The site on this DUF7668 domain-containing protein asks a binder to reconcile charges of both signs with exposed nonpolar surface. Acidic side chains and an arginine share a few strands with an isoleucine and a histidine, flanked by a helix and by the leucine that ends the target chain. Covering that surface displaces water, so any polar group buried along the way needs a new partner.

Target sequence: MSTSDRRVVALLRQVVAWLVARDFVAVEARSRGVQLSAELMRQAVEEYGRTLVMPPDEAFLDIDAIAAANSDGRIWSIRFDLWTQEEGRSDLSLECNVVIDNGTLDIEVDNIHAL

Starting binder, a 126-residue nanobody: QVQLVESGGGLVQAGGSLRLSCAASGLIDHINIMAWFRRAPGKEREFVAAIKWSNKITYYADSVKGRFTISRDHAKNTVSLQMNSLRPEDTAVYYCAAITTRRFRRLKDPEEYNYWGQGTRVTVSA

The predicted pose of the binder on its target:
Amino acid sequence: MSTSDRRVVALLRQVVAWLVARDFVAVEARSRGVQLSAELMRQAVEEYGRTLVMPPDEAFLDIDAIAAANSDGRIWSIRFDLWTQEEGRSDLSLECNVVIDNGTLDIEVDNIHAL
Amino acid sequence: QVQLVESGGGLVQAGGSLRLSCAASGLIDHINIMAWFRRAPGKEREFVAAIKWSNKITYYADSVKGRFTISRDHAKNTVSLQMNSLRPEDTAVYYCAAITTRRFRRLKDPEEYNYWGQGTRVTVSA
Repeated sequence: MSTSDRRVVALLRQVVAWLVARDFVAVEARSRGVQLSAELMRQAVEEYGRTLVMPPDEAFLDIDAIAAANSDGRIWSIRFDLWTQEEGRSDLSLECNVVIDNGTLDIEVDNIHAL
Repeated sequence: QVQLVESGGGLVQAGGSLRLSCAASGLIDHINIMAWFRRAPGKEREFVAAIKWSNKITYYADSVKGRFTISRDHAKNTVSLQMNSLRPEDTAVYYCAAITTRRFRRLKDPEEYNYWGQGTRVTVSA
């Protein structure tokens, strides 16, 4: 795995940890885009009605990512299923974009929704 | 306003394939999700597949995963459903649907969808 892959996983893990801790303000602050506010993230998690928990380590080994067209490999769209105490792997997914620019890694939270 | 028109339905033998298309027109810049639902005789509409308009991330019902493929065509305002290895239980009226709001809670819930086509009939004979 490349160094970029490990940094992407670390960033995604941090965002998921903030969601589990209900620190939506931290997620919004880390997310440079204006796609999903802390309030909208809170609503999505609360309306789902389950208790988020940290996923097991192996959940971060198989990340569903698609390279954005015309981005020269710099922008990746990620779908990651969140985990709950009640369900284990849930159908509530975090969707985000990871932007790689000259060794800098940014994340933009796009949506949180169920299937 | 968005208008959705399905095409490509028909009669096919089990094991066969069909390709459905959904043409979107009107205020299509607001489309977030395009999806296919189906309604078998005497049953409720059920989710089949969806594609996120902007980045082409796809979603499938378990019953069709591996057999059906949703895609956005090069025309950008058309979505297709390639249905392979068809079974008699796939017999239904297939509906194209769209979510045009930025926020939604559950992809499989028909009530999330603001716009619907009139449907195209698919019959799979044994």

All structures and binding outcomes here are computational predictions, and none comes from an assay. Residues are numbered sequentially along each chain, not by an antibody scheme.

In the starting model, the binder's CDR2 loop lies against the strands bearing target Arg79 and Glu95, while CDR3 follows the end of the target chain and reaches Glu47 in the helix. Each mutant is made from and compared with the working design, the best sequence so far. A mutation is carried forward only if it improves predicted binding.

## p.Arg106Gln

Binder Arg106, in CDR3, forms a salt bridge with target Asp91, rests against Ala114 and hydrogen-bonds to the Leu115 backbone. With p.Arg106Gln, predicted affinity falls far below that of the working design. The mutant cannot be placed reliably on the target. Glutamine can still donate hydrogen bonds, so the missing charge or reach is the likely cause.

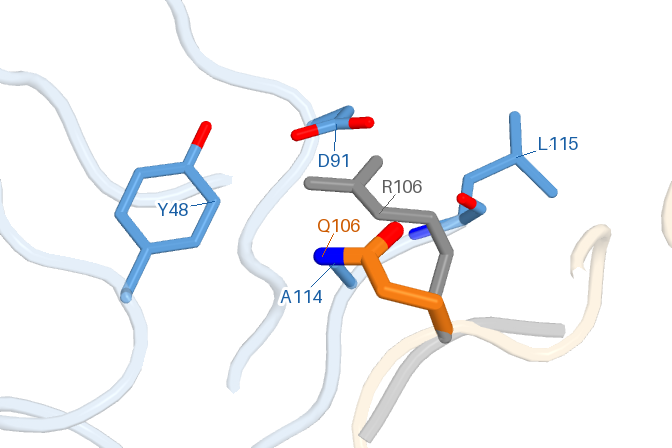
Binder p.Arg106Gln overlaid on the earlier pose, with the old side chain gray, the new one orange, and target Tyr48, Asp91, Ala114 and Leu115 blue. Throughout, dashed lines are the polar contacts of just the one model drawn; the text counts only contacts that most of the models share.

## p.Phe104Pro

The ring of binder Phe104, also in CDR3, lies against target His113. In the prediction, p.Phe104Pro appears severely detrimental to binding, and no dependable complex emerges. Proline removes the aromatic surface and restricts the backbone, and either change could unsettle the loop.

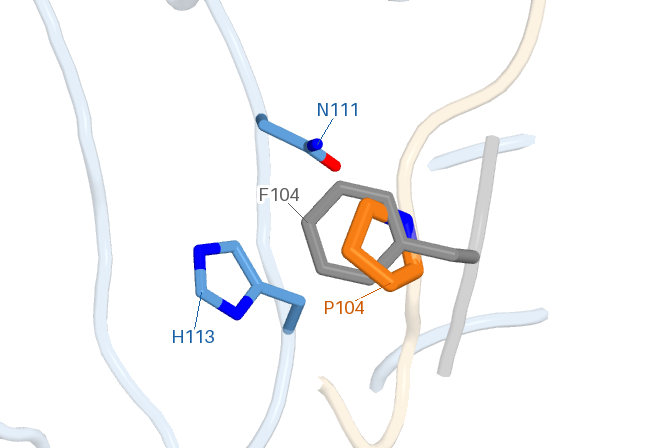
Binder p.Phe104Pro on the earlier pose, beside target Asn111 and His113.

## p.Arg106Tyr

This mutation puts a phenol ring in place of the binder arginine that pairs with target Asp91. The sequence containing p.Arg106Tyr is predicted to bind much more loosely. Its contacts are uncertain, but bulk and a hydroxyl seem to be poor substitutes for a flexible cation.

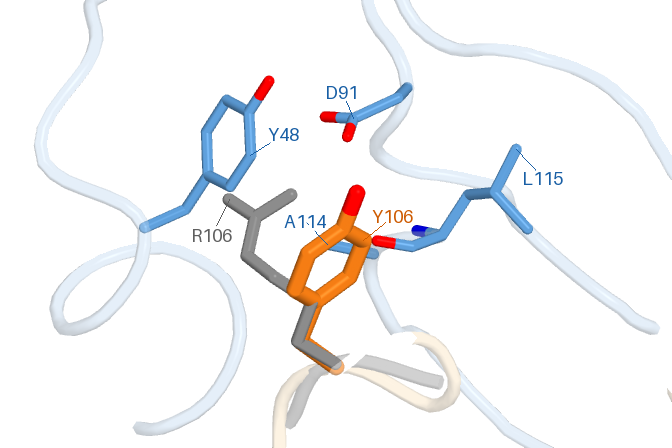
Binder p.Arg106Tyr on the earlier pose, with target Asp91, Ala114 and Leu115.

## p.Lys108Phe

Binder Lys108, in CDR3, leans on target Leu115 without forming a salt bridge. With p.Lys108Phe, computed affinity is greatly diminished, and the binder has no well-defined placement. Although a nonpolar ring is a plausible neighbour for leucine, it may be too broad or rigid to lie where lysine does.

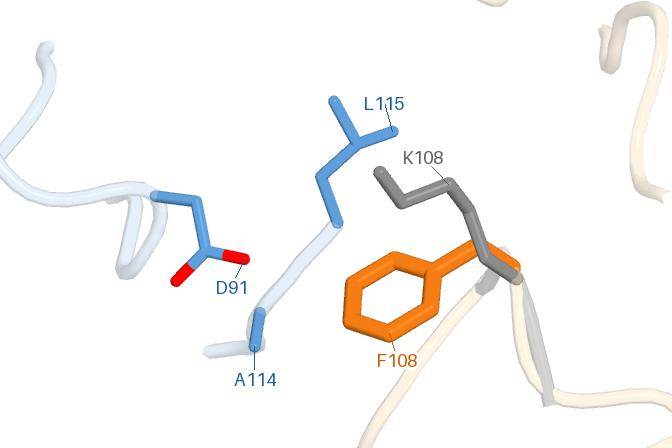
Binder p.Lys108Phe on the earlier pose, near target Asp91, Ala114 and Leu115.

## p.Arg106Val

Here a small, branched side chain replaces binder Arg106, which touches target Asp91, Ala114 and Leu115. In the model, p.Arg106Val appears highly damaging to binding. No trustworthy geometry results. Valine could in principle touch alanine, but it cannot supply the salt bridge or side-chain hydrogen bond, which probably explains the loss.

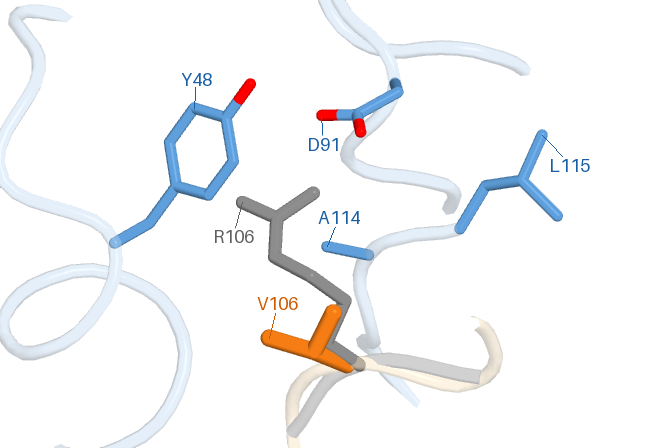
Binder p.Arg106Val overlaid on the earlier pose, with target Asp91, Ala114 and Leu115.

## p.Arg106Ile

Isoleucine offers more hydrocarbon than valine where binder Arg106 meets target Ala114 and Asp91. The sequence containing p.Arg106Ile is expected to bind far more weakly than the working design. The complex is unresolved, and the result suggests that nonpolar packing cannot stand in for arginine's length and charge.

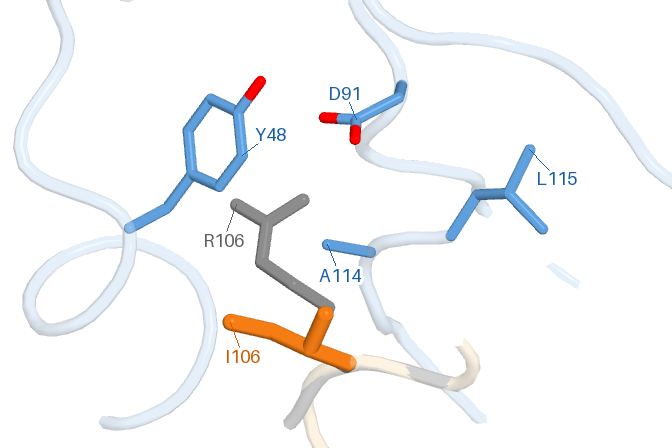
Binder p.Arg106Ile on the earlier pose, among target Tyr48, Asp91, Ala114 and Leu115.

## p.Phe104Trp

The mutation p.Phe104Trp enlarges the binder ring that contacts target His113. Predicted affinity is diminished, though less drastically than with proline. The model does not settle on a reliable arrangement. Keeping an aromatic side chain may preserve part of the fit, while the larger indole may be awkward to accommodate.

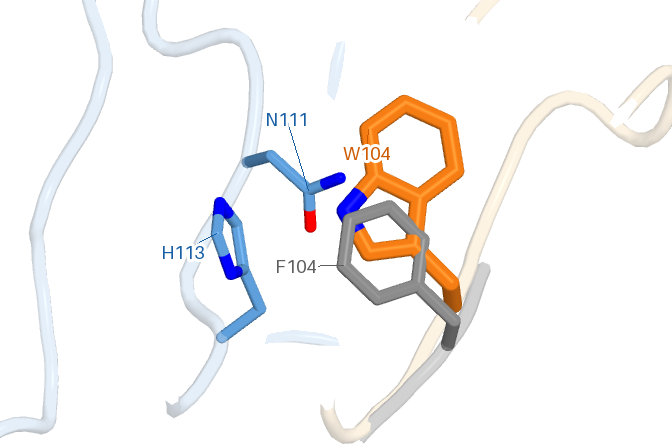
Binder p.Phe104Trp beside target Asn111 and His113.

## p.Leu107Asn

Binder Leu107 shares a main-chain hydrogen bond with target Ala114, and its side chain meets Leu115. By computation, p.Leu107Asn appears strongly detrimental to binding, leaving no credible placement. Asparagine is similar in size but polar, so it probably gives up the leucine-to-leucine packing that supports the backbone pairing.

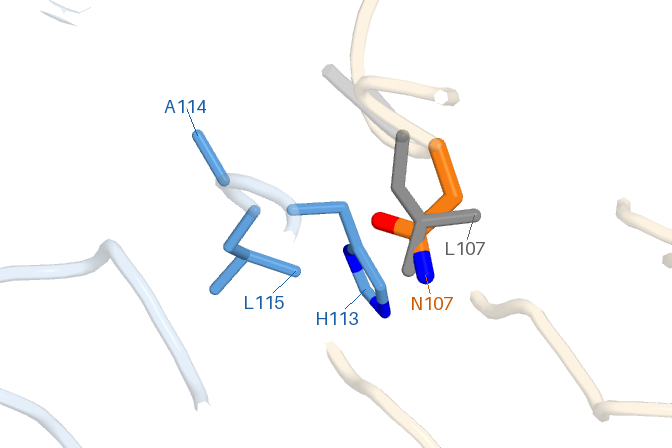
Binder p.Leu107Asn on the earlier pose, with target His113, Ala114 and Leu115.

## p.Arg105Asn

Binder Arg105 lies against target Glu47 and forms a salt bridge with it, while its main chain bonds to that of Ala114. The sequence containing p.Arg105Asn is predicted to bind about as tightly as the working design. Asn105 hydrogen-bonds to Glu47 and keeps the backbone link, suggesting that a neutral donor can do the job of the charge. With no clear gain, Arg105 stays.

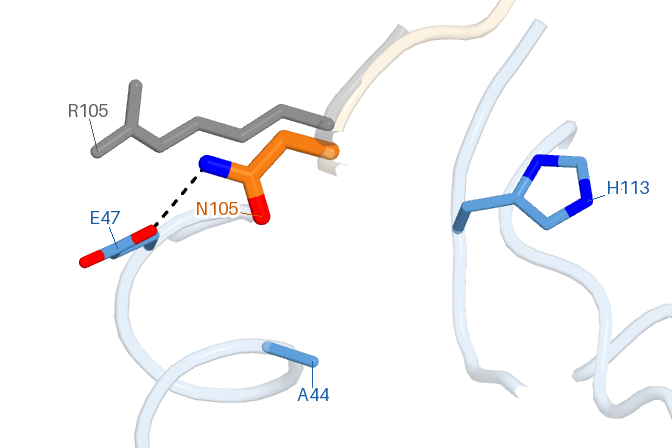
Binder p.Arg105Asn with target Ala44, Glu47 and His113.

## p.Tyr59Asp

In CDR2, binder Tyr59 nestles among target Arg79, His113 and Leu115 and hydrogen-bonds to Glu95. With p.Tyr59Asp, modelled affinity drops steeply, and the new contacts cannot be assigned. Aspartate lacks the ring's broad surface and would probably bring negative charge close to Glu95.

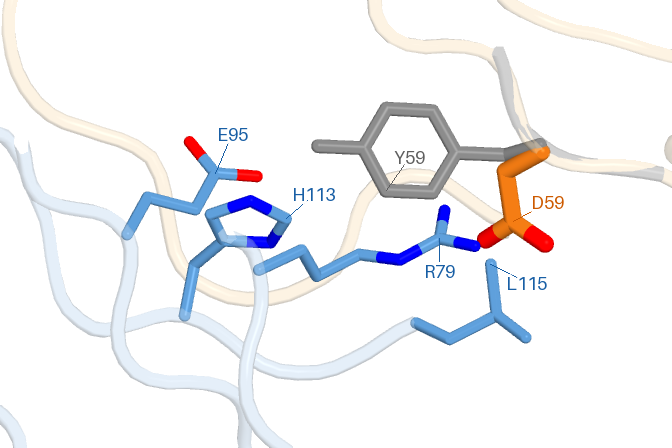
Binder p.Tyr59Asp on the earlier pose, among target Arg79, Glu95, His113 and Leu115.

## p.Tyr59Lys

A positive side chain now replaces binder Tyr59, the hydrogen-bond partner of target Glu95. In the prediction, p.Tyr59Lys appears very harmful to binding, and the bound geometry is doubtful. Lysine might pair with Glu95, but it has no flat face for packing and could be repelled by target Arg79.

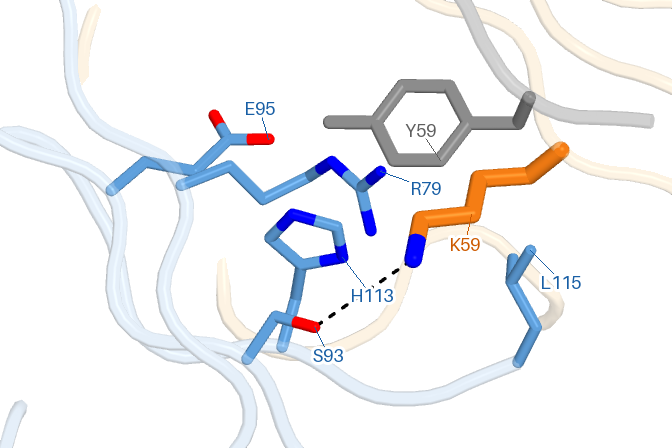
Binder p.Tyr59Lys with target Arg79, Ser93, Glu95, His113 and Leu115.

## p.Arg105Tyr

Tyrosine takes the place of binder Arg105, which engages target Glu47 and the Ala114 backbone. The sequence containing p.Arg105Tyr is computed to bind much more loosely, with no convincing complex. Because neutral asparagine is tolerated, lost charge alone is an unlikely explanation. The rigid ring more probably crowds the helix or disturbs the backbone pairing.

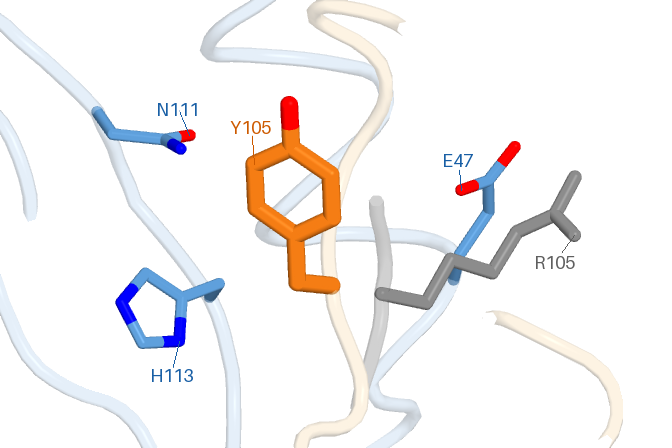
Binder p.Arg105Tyr on the earlier pose, near target Glu47, Asn111 and His113.

## p.Tyr59Leu

The mutation p.Tyr59Leu sets an aliphatic side chain where the binder's tyrosine contacts target Arg79, Glu95, His113 and Leu115. Predicted affinity is sharply reduced, and the interface cannot be modelled with confidence. Since leucine adds no charge, the likely common factor at this position is loss of the ring, its hydroxyl or both.

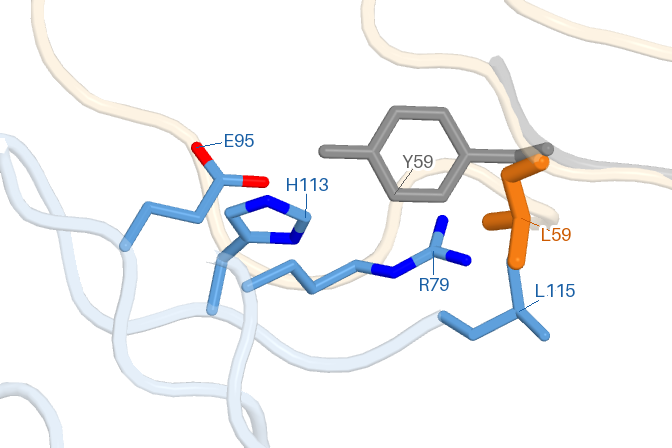
Binder p.Tyr59Leu on the earlier pose, with target Arg79, Glu95, His113 and Leu115.

## p.Lys108Glu

This mutation reverses the charge of binder Lys108, which rests on target Leu115. In the model, p.Lys108Glu appears severely detrimental to binding. There are no reliable contacts to inspect, but repulsion from target Asp91 or the chain's terminal carboxylate is a reasonable inference.

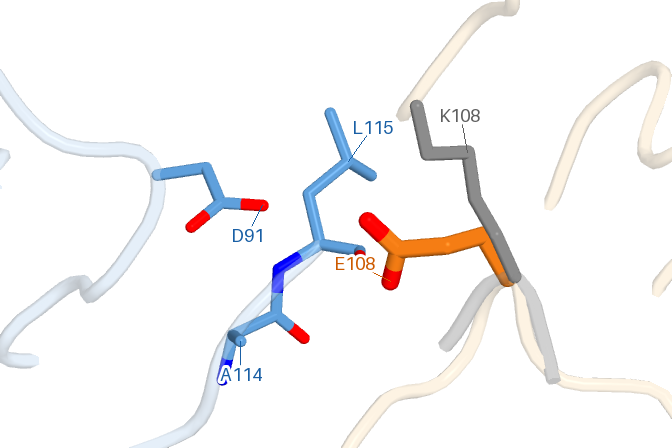
Binder p.Lys108Glu on the earlier pose, beside target Asp91, Ala114 and Leu115.

## p.Lys56Gly

Binder Lys56 sits in CDR2 and makes no consistent contact with the target. The sequence containing p.Lys56Gly is predicted to bind more tightly and becomes the working design. Gly56 only grazes target Ile66, but binder Phe47, in the framework, now meets target Leu115, and binder Tyr59 gains a hydrogen bond to target His113. Glycine's own contact hardly explains the gain. Its backbone freedom, or the removal of a charge, may let the binder seat better.

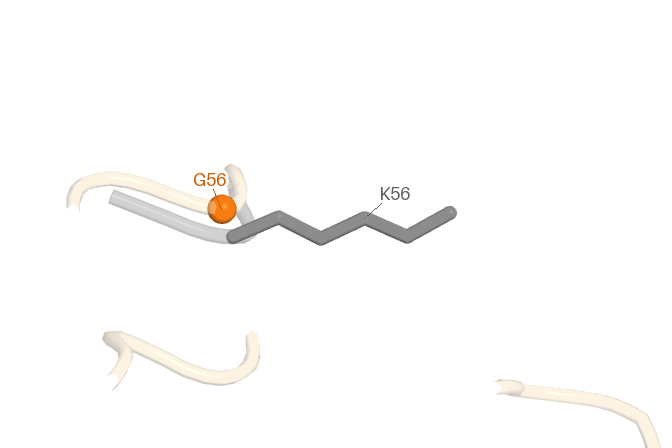
Binder p.Lys56Gly, with no target residue near enough to be drawn.

## p.Lys108Met

With Gly56 in place, p.Lys108Met swaps the binder lysine lying on target Leu115 for an uncharged chain of similar shape. Computed affinity is diminished, so Lys108 stays. Met108 still touches Leu115, and binder Arg103 picks up target Ala44. However, binder Phe47 loses Leu115, and binder Tyr59 and Leu107 lose their respective hydrogen bond and packing with target His113. Lysine's charge may help position the surrounding interface.

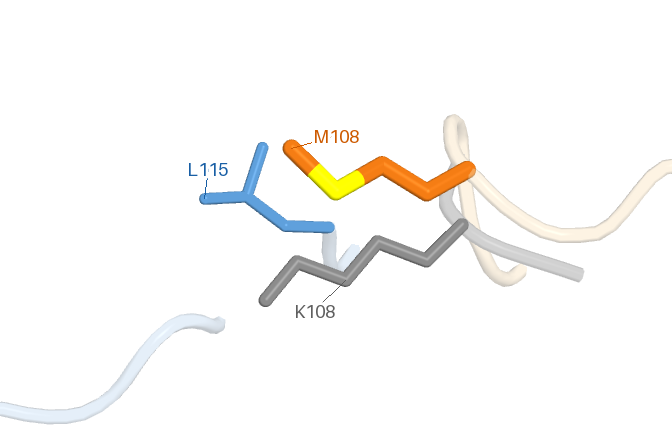
Binder p.Lys108Met beside target Leu115.

## p.Ile57Phe

In the working design, binder Ile57 of CDR2 contacts target Ser77 and Arg79. By prediction, p.Ile57Phe appears beneficial to binding, and it is carried forward. Phe57 keeps both partners and extends across target Asp64, Ala65, Ile66 and Ile78. The flat ring probably covers these strands better than a branched chain does. That seems to outweigh the loss of binder Tyr59's hydrogen bond to target His113 and of binder Arg106's packing against target Leu115.

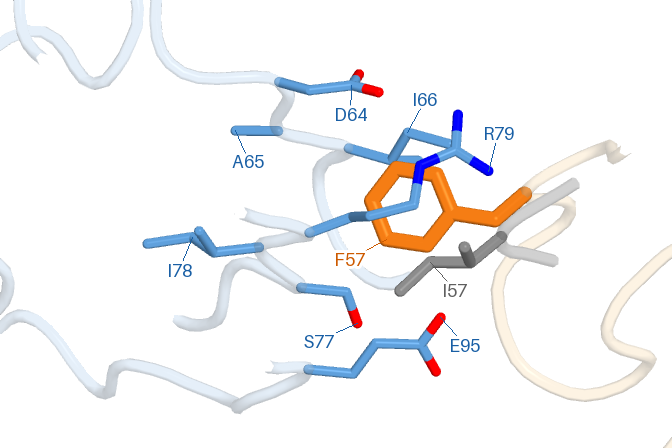
Binder p.Ile57Phe with target Asp64, Ala65, Ile66, Ser77, Ile78 and Arg79.

## The design and its interface

The best design overall carries p.Lys56Gly+p.Ile57Phe. Its predicted binding is far better than that of the starting sequence, and its interface is modelled with confidence.

Final sequence: QVQLVESGGGLVQAGGSLRLSCAASGLIDHINIMAWFRRAPGKEREFVAAIKWSNGFTYYADSVKGRFTISRDHAKNTVSLQMNSLRPEDTAVYYCAAITTRRFRRLKDPEEYNYWGQGTRVTVSA

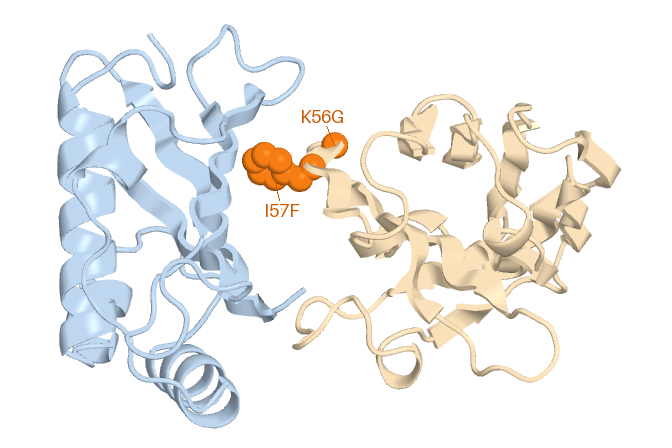
The whole final complex, with the target pale blue, the binder pale orange and the side chains that differ from the start as orange spheres.

In the binder's CDR2, the predictions favor glycine at 56, phenylalanine at 57 to cover the target strands, and tyrosine at 59 to combine packing with a hydrogen bond to target Glu95. Acidic, basic and aliphatic replacements for Tyr59 all fare badly. Binder Lys52, Asn55 and Thr58 add polar links to target Asp110, Ser77 and Arg79, respectively, although their importance is untested.

In CDR3, the models favor preserving the backbone bonds from binder positions 105 and 107 to target Ala114, with binder Phe104 and Leu107 covering target His113 and Leu115. Position 105 accepts arginine or asparagine as a donor to target Glu47. Lysine is preferred at 108, and arginine at 106 over every alternative tried. In the final model, however, Arg106 retains only its packing against Ala114, so the starting salt bridge to target Asp91 may not be the whole reason. The predictions argue against proline or tryptophan at 104, tyrosine at 105, asparagine at 107, and giving up the long, positive side chains at 106 and 108.